Student: The target is the resolvase/invertase-type recombinase catalytic domain-containing protein from Vagococcus salmoninarum.

Target sequence: MFFNLREVAKQMKTYGYVRKSYLASADEQMKKLDKYTCTKIFVENEKAAGELELRQLLNEISSDDCLVILSMKIFGKSASELIALMVELKEKSIRLISIQDELDSTKPLSFYQITEIVANSLEEK

Starting nanobody, numbered sequentially along the chain: QVQLQESGGGLVQAGGSLRLSCAASGSDSPILLMGWYRQAPGKQREFVAISFLGVTDYAGSVKGRFTISRDNAKNTVYLQMNSLEPEDTAVYYCNVLDDRRNYWGQGTQVTVSA

Predicted complex (target, then binder):
Amino acid sequence: MFFNLREVAKQMKTYGYVRKSYLASADEQMKKLDKYTCTKIFVENEKAAGELELRQLLNEISSDDCLVILSMKIFGKSASELIALMVELKEKSIRLISIQDELDSTKPLSFYQITEIVANSLEEK
Amino acid sequence: QVQLQESGGGLVQAGGSLRLSCAASGSDSPILLMGWYRQAPGKQREFVAISFLGVTDYAGSVKGRFTISRDNAKNTVYLQMNSLEPEDTAVYYCNVLDDRRNYWGQGTQVTVSA
Repeated sequence: MFFNLREVAKQMKTYGYVRKSYLASADEQMKKLDKYTCTKIFVENEKAAGELELRQLLNEISSDDCLVILSMKIFGKSASELIALMVELKEKSIRLISIQDELDSTKPLSFYQITEIVANSLEEK
Repeated sequence: QVQLQESGGGLVQAGGSLRLSCAASGSDSPILLMGWYRQAPGKQREFVAISFLGVTDYAGSVKGRFTISRDNAKNTVYLQMNSLEPEDTAVYYCNVLDDRRNYWGQGTQVTVSA
């Protein structure tokens, strides 16, 4: 008889993304993600030029879902590409957690702090 | 490779002004960020001001006293420092980010005497 709006709330899902042989082995990355109880973990080949798994993740993930990664470095992107990705996630209302960067996009960050994370997430070569 | 040429440091009395300059050359991609950090003796390097994709930001301790500006045609960033206080004494470092790499200048000393 009594209907609670919380009982009809859409269930949030948590997705993981790892890249084989990048920063750490896929097993090590998945181990770090264990505490987040991911619904699904997308695993990208280190040398995949098209980022097929990331694009499939972004097509499947919904508003208010969460994306968990080990580090922003795992994307292997330029500064412009990282900014574009962060903007896309924000526009889709997707929570981003980056474990080693201690980043959680639901917490406020100043513009300066965002630029520092981007700068520290570039490959040094 | 990006090369950075810093200038404008020195000794100034409290209440005075200095203008720092940093010119970047040699980048093969657009320069996205130009900015300034500083490091006082015995302290960690700290953020001062940035210009990033047309947006500026300042450390709270320098807001209203320091102004960052950028000449994109010359790939040069400036830091106008007014109302200097002894606590502003530090080595000031130019920071430049292009699409692939983060670069640091060698630093210029700013000393503010009481």

Tutor: All structures and binding outcomes here come from predicted complexes, with nothing measured.

Student: Is the interaction with the target likely to be reinforced by D99→Y in the binder's CDR3?

Tutor: No, it is likely undermined, and severely. D99 hydrogen-bonds to the target's S78 and S80 and to the backbone of S80, while its own backbone pairs with that of A79. With tyrosine, no reliable bound arrangement emerges. A large aromatic ring probably cannot fit where a small carboxylate gathers several hydrogen bonds. The starting design remains our reference.

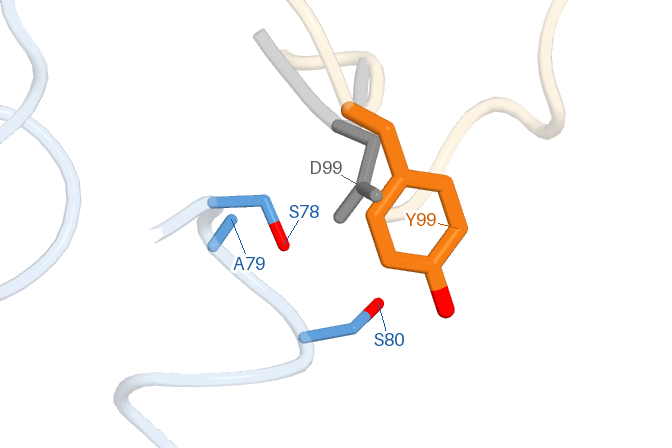
D99→Y is overlaid on the reference pose beside target S78, A79 and S80, with the old side chain gray, the new one orange and target residues blue. These views use one predicted model apiece and draw its polar contacts as dashes; a bond that most other predictions lack is treated as absent in the text.

Student: Does R100→T, next door in CDR3, reduce binding?

Tutor: Yes, it is predicted to reduce it. R100 only grazes the target's L122 and E123, yet the threonine variant has no dependable docking. Such light contacts don't explain the loss, though arginine's charge or its influence on the loop might matter.

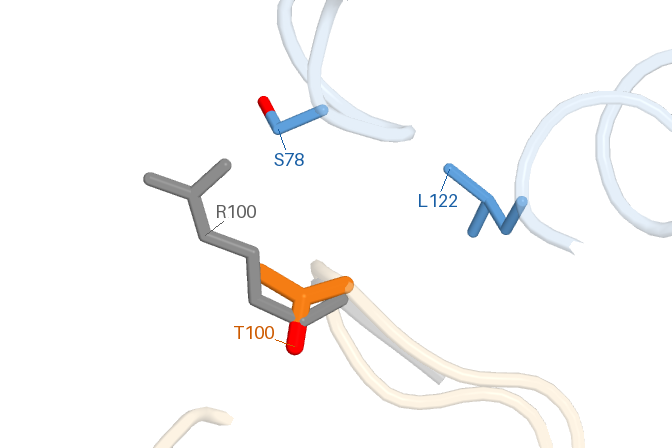
R100→T is shown with target S78 and L122.

Student: Quick sanity check on R100→S: gain, loss, or wash?

Tutor: A large predicted loss, again with an uncertain placement on the target. Serine lacks threonine's branch, so branching alone is unlikely to be the trouble. Both replacements give up a long, positive side chain, and R100 stays.

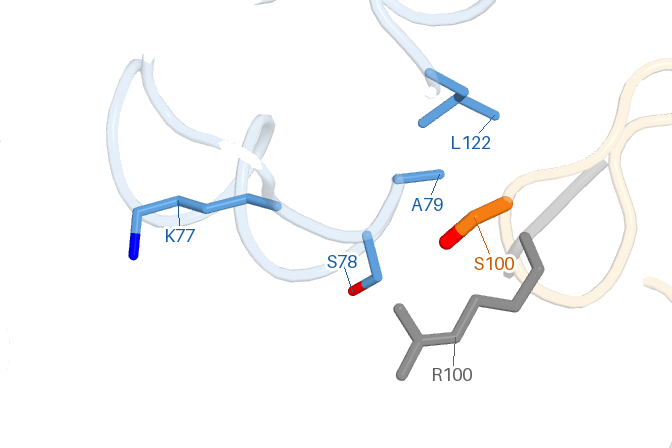
R100→S is overlaid on the reference pose near target K77, S78, A79 and L122.

Student: Is the N102→L variant, also in CDR3, worth pursuing for binding?

Tutor: No, it is expected to bind much worse. N102 rests against A119 on a target helix. Leucine might seem a natural partner for alanine, but the complex can no longer be modelled with confidence. The polar amide may do something for the loop that this one contact doesn't reveal.

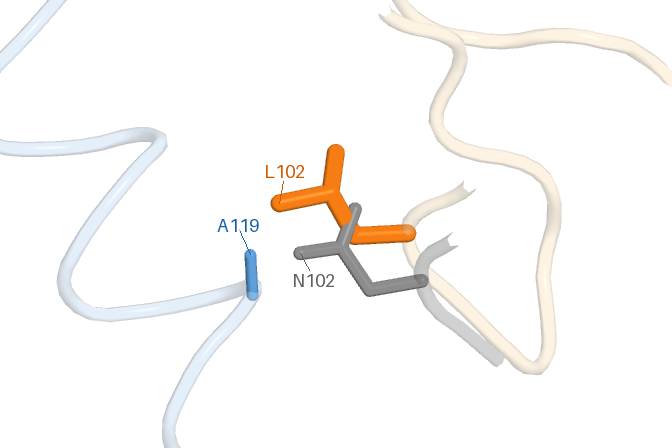
N102→L is shown with target A119.

Student: Does D57→F in CDR2 improve complementarity with the target?

Tutor: No, predicted binding worsens sharply. D57 lies against the target's F111 and hydrogen-bonds to the backbone of Y112. Phenylalanine could in principle stack with those aromatics, but its ring cannot make that bond, and no convincing complex results.

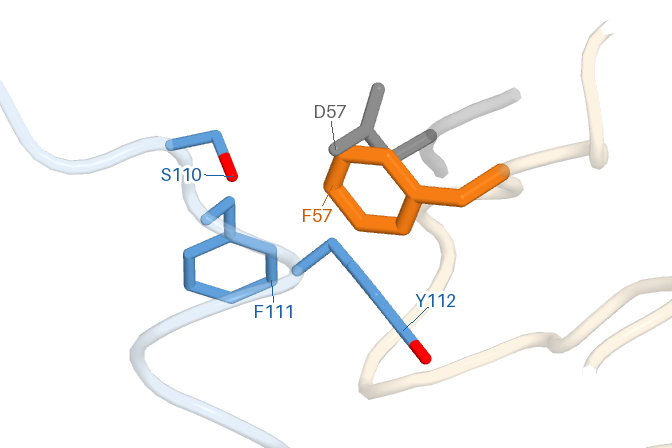
D57→F is shown with target S110, F111 and Y112.

Student: Is the interaction likely to be reinforced by D57→S?

Tutor: No, it is likely much weakened, with no settled binding position. Serine is small and can hydrogen-bond, so bulk cannot be the whole problem here. It may be too short to reach the backbone of target Y112, and it lacks the charge.

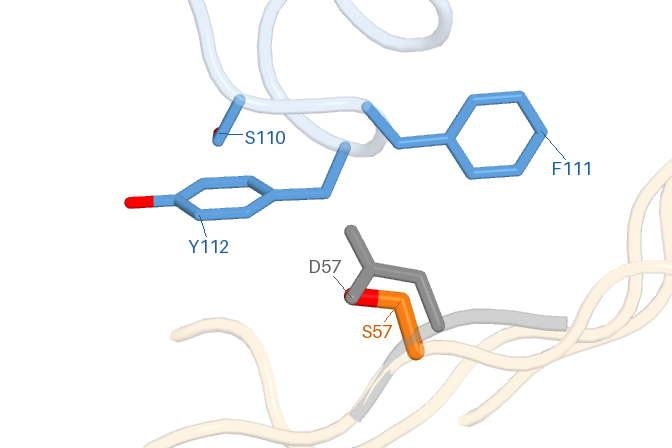
D57→S is shown with target S110, F111 and Y112.

Student: Does D57→M reduce binding?

Tutor: Yes, heavily, according to the prediction. Methionine is flexible enough to mould against target F111, but its docking is unreliable too. Taken together, these replacements suggest that the carboxylate's bond to the target backbone matters more than added nonpolar surface. D57 is kept.

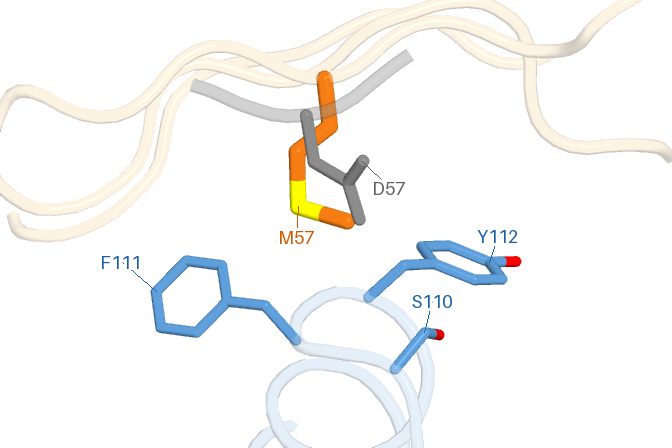
D57→M is shown with target S110, F111 and Y112.

Student: What about D98→Y in CDR3: gain, loss, or wash?

Tutor: A steep loss in modelled binding. D98 makes only glancing contact with target A79, and the tyrosine variant finds no trustworthy fit. Direct contacts don't account for this. Perhaps D98 helps shape the loop that presents its neighbour D99.

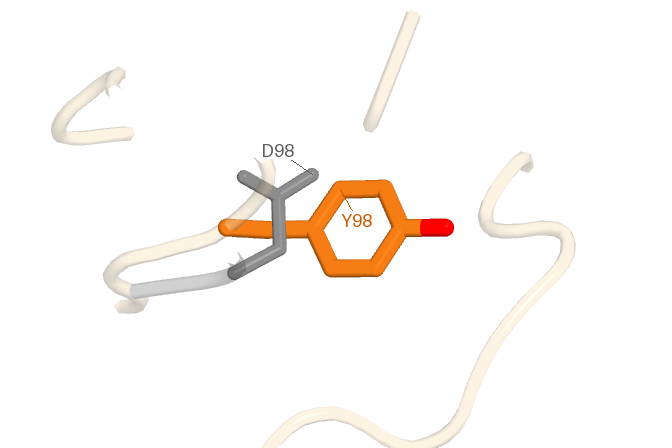
D98→Y is overlaid on the reference pose, with no target residue close enough to be drawn.

Student: Is I50→M in CDR2 worth pursuing?

Tutor: Yes, it is predicted to bind better. Methionine sits against the same target residues as isoleucine, F111, Y112 and T115, while the binder's D57 loses its packing against F111. With no new partners, the gain may come from a longer, unbranched chain settling more comfortably on this largely aromatic patch. The M50 design becomes the reference.

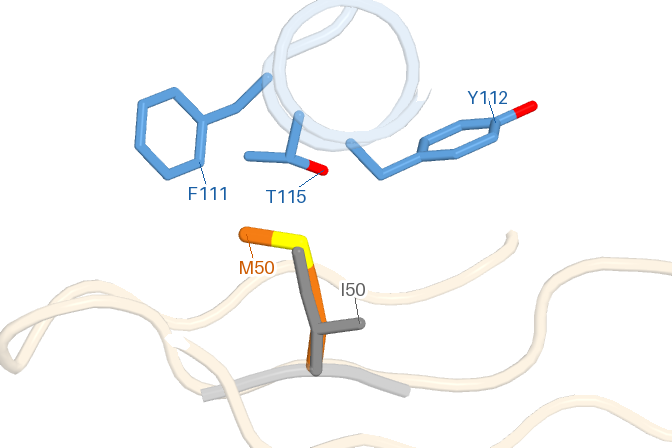
I50→M is shown with target F111, Y112 and T115.

Student: Does L33→K in CDR1 improve complementarity?

Tutor: Yes, computed binding improves greatly. Leucine only packs against target T115, whereas lysine keeps that packing and adds a hydrogen bond to it. Threonine has both a methyl and a hydroxyl, which plausibly suits a hydrocarbon stem with a polar tip. Elsewhere, the binder's D99 gains a hydrogen bond to the backbone of target A79. The reference now carries both K33 and M50.

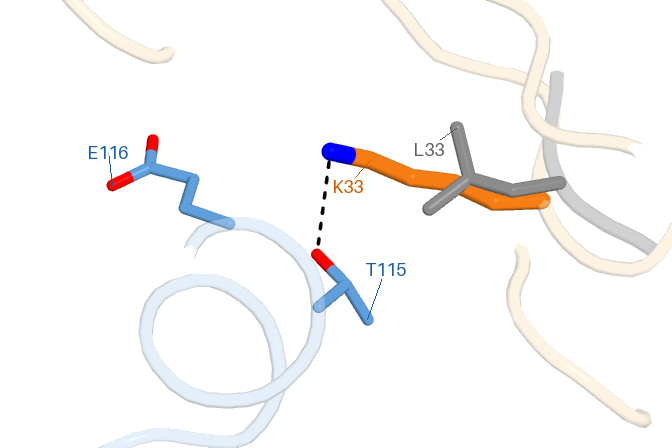
L33→K is shown with target T115 and E116.

Student: Is the interaction likely to be reinforced by K33→Q?

Tutor: No, it is likely undermined. Glutamine still hydrogen-bonds to target T115 but no longer packs against it, and a new contact between binder F52 and target F111 doesn't compensate. Leucine offers the packing and glutamine the bond, so lysine's advantage seems to be supplying both. Its charge may also help near target E116.

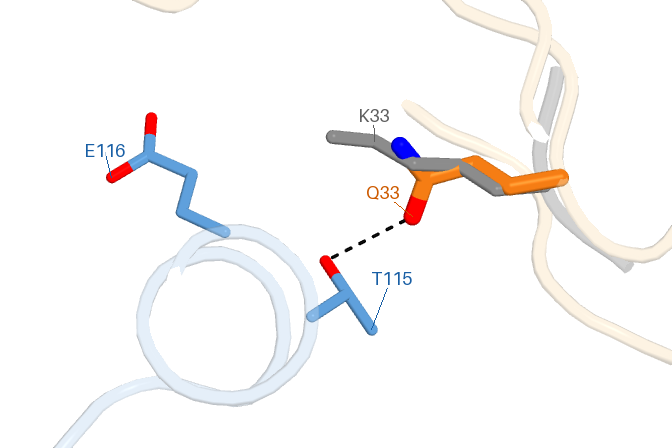
K33→Q is shown with target T115 and E116.

Student: Does D99→K reduce binding?

Tutor: Yes, the predicted drop is large, and the binder's placement becomes uncertain. In the reference, D99 engages the target's S78 and S80 and the backbone of A79 and S80. Hydroxyls and backbone NH groups can donate hydrogen bonds to aspartate, while lysine's positive tip cannot accept them, which probably explains the mismatch.

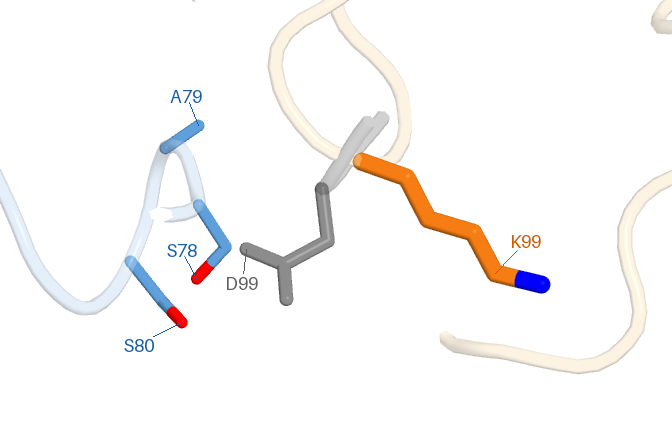
D99→K is overlaid on the reference pose beside target S78, A79 and S80.

Student: A quick check on N102→I: gain, loss, or wash?

Tutor: A predicted loss. Isoleucine still touches target A119, and binder F52 picks up target F111, so the contacts give no clear reason. As with leucine on the earlier reference, a purely nonpolar side chain does worse than asparagine here.

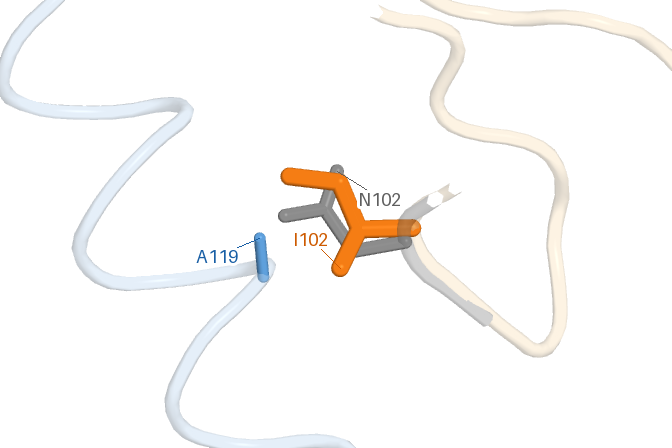
N102→I is shown with target A119.

Student: Is L97→V in CDR3 worth pursuing?

Tutor: No, it is expected to bind worse. Leucine packs against target A119, but the shorter valine only brushes A119 and L122. Other contacts shift too. Binder K33 trades its bond and packing with T115 for a salt bridge to E116, and binder L32 loses target A79. Binder R101 gains a salt bridge to E123, and F52 gains F111. I infer that leucine's reach helps seat the binder, and that the new charge pairs cannot make up for the lost fit.

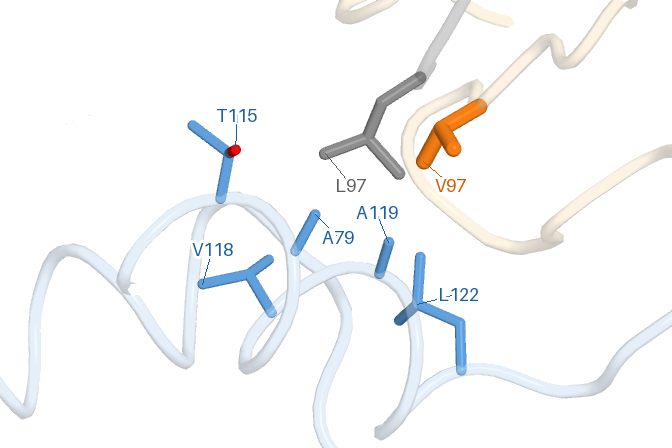
L97→V is shown with target A79, T115, V118, A119 and L122.

Student: Does D99→Q improve complementarity?

Tutor: No, modelled binding worsens greatly. Glutamine retains the hydrogen bonds to target S78 and S80, including the S80 backbone, and the backbone pairing with A79. Only the additional bond to A79's backbone disappears. That small change hardly explains so large a drop, so aspartate's charge and shorter length probably matter as well.

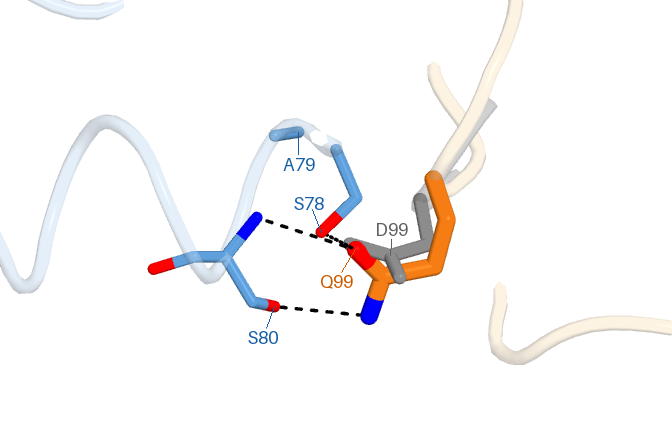
D99→Q is shown with target S78, A79 and S80.

Student: Is the interaction likely to be reinforced by D99→Y, now that K33 and M50 are present?

Tutor: No, it is likely undermined, again severely. The network around target S78, A79 and S80 gives way to a complex that cannot be placed reliably. The gains elsewhere apparently don't make the aspartate dispensable.

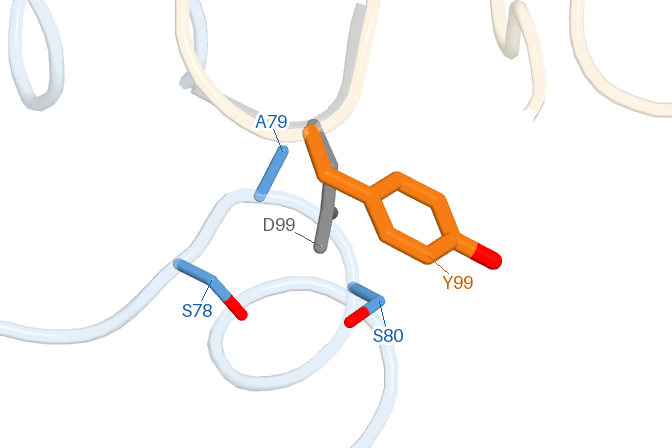
D99→Y in the K33 and M50 design is shown with target S78, A79 and S80.

Student: Which design comes out best overall?

Tutor: The one carrying I50→M and L33→K. It is predicted to bind far better than the start, with a confidently modelled interface.

Final sequence: QVQLQESGGGLVQAGGSLRLSCAASGSDSPILKMGWYRQAPGKQREFVAMSFLGVTDYAGSVKGRFTISRDNAKNTVYLQMNSLEPEDTAVYYCNVLDDRRNYWGQGTQVTVSA

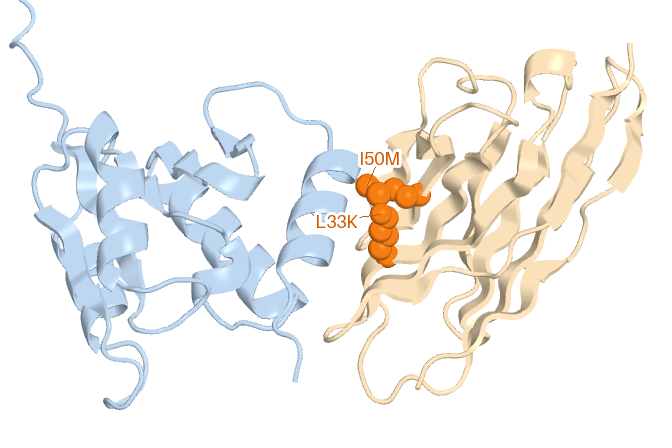
The whole final complex shows the target in pale blue and the binder in pale orange, with the side chains changed from the start as orange spheres.

Student: So what does this target want from a binder?

Tutor: The predictions favor hydrogen-bonding anchors around a closely fitted, mostly nonpolar patch. The binder's D99 supplies a short, negative acceptor where target S78, A79 and S80 run from loop into helix, and D57 bonds to the backbone of target Y112. Between them, flexible M50 covers target F111, Y112 and T115, K33 both packs against and bonds to T115, and L97 reaches A119, where a polar N102 is also preferred.

Other binder residues contribute in the final model, though none is tested by replacement. F47 meets target Y112, F52 meets I83 and T115, V55 meets F111, L32 meets A79 and S80, and Y37 hydrogen-bonds to E116.

The predictions argue against replacing either anchoring aspartate, shortening L97, making position 102 hydrophobic, or giving up either of K33's roles at T115. They also favor leaving the binder's D98 and R100 alone, however little these touch the target.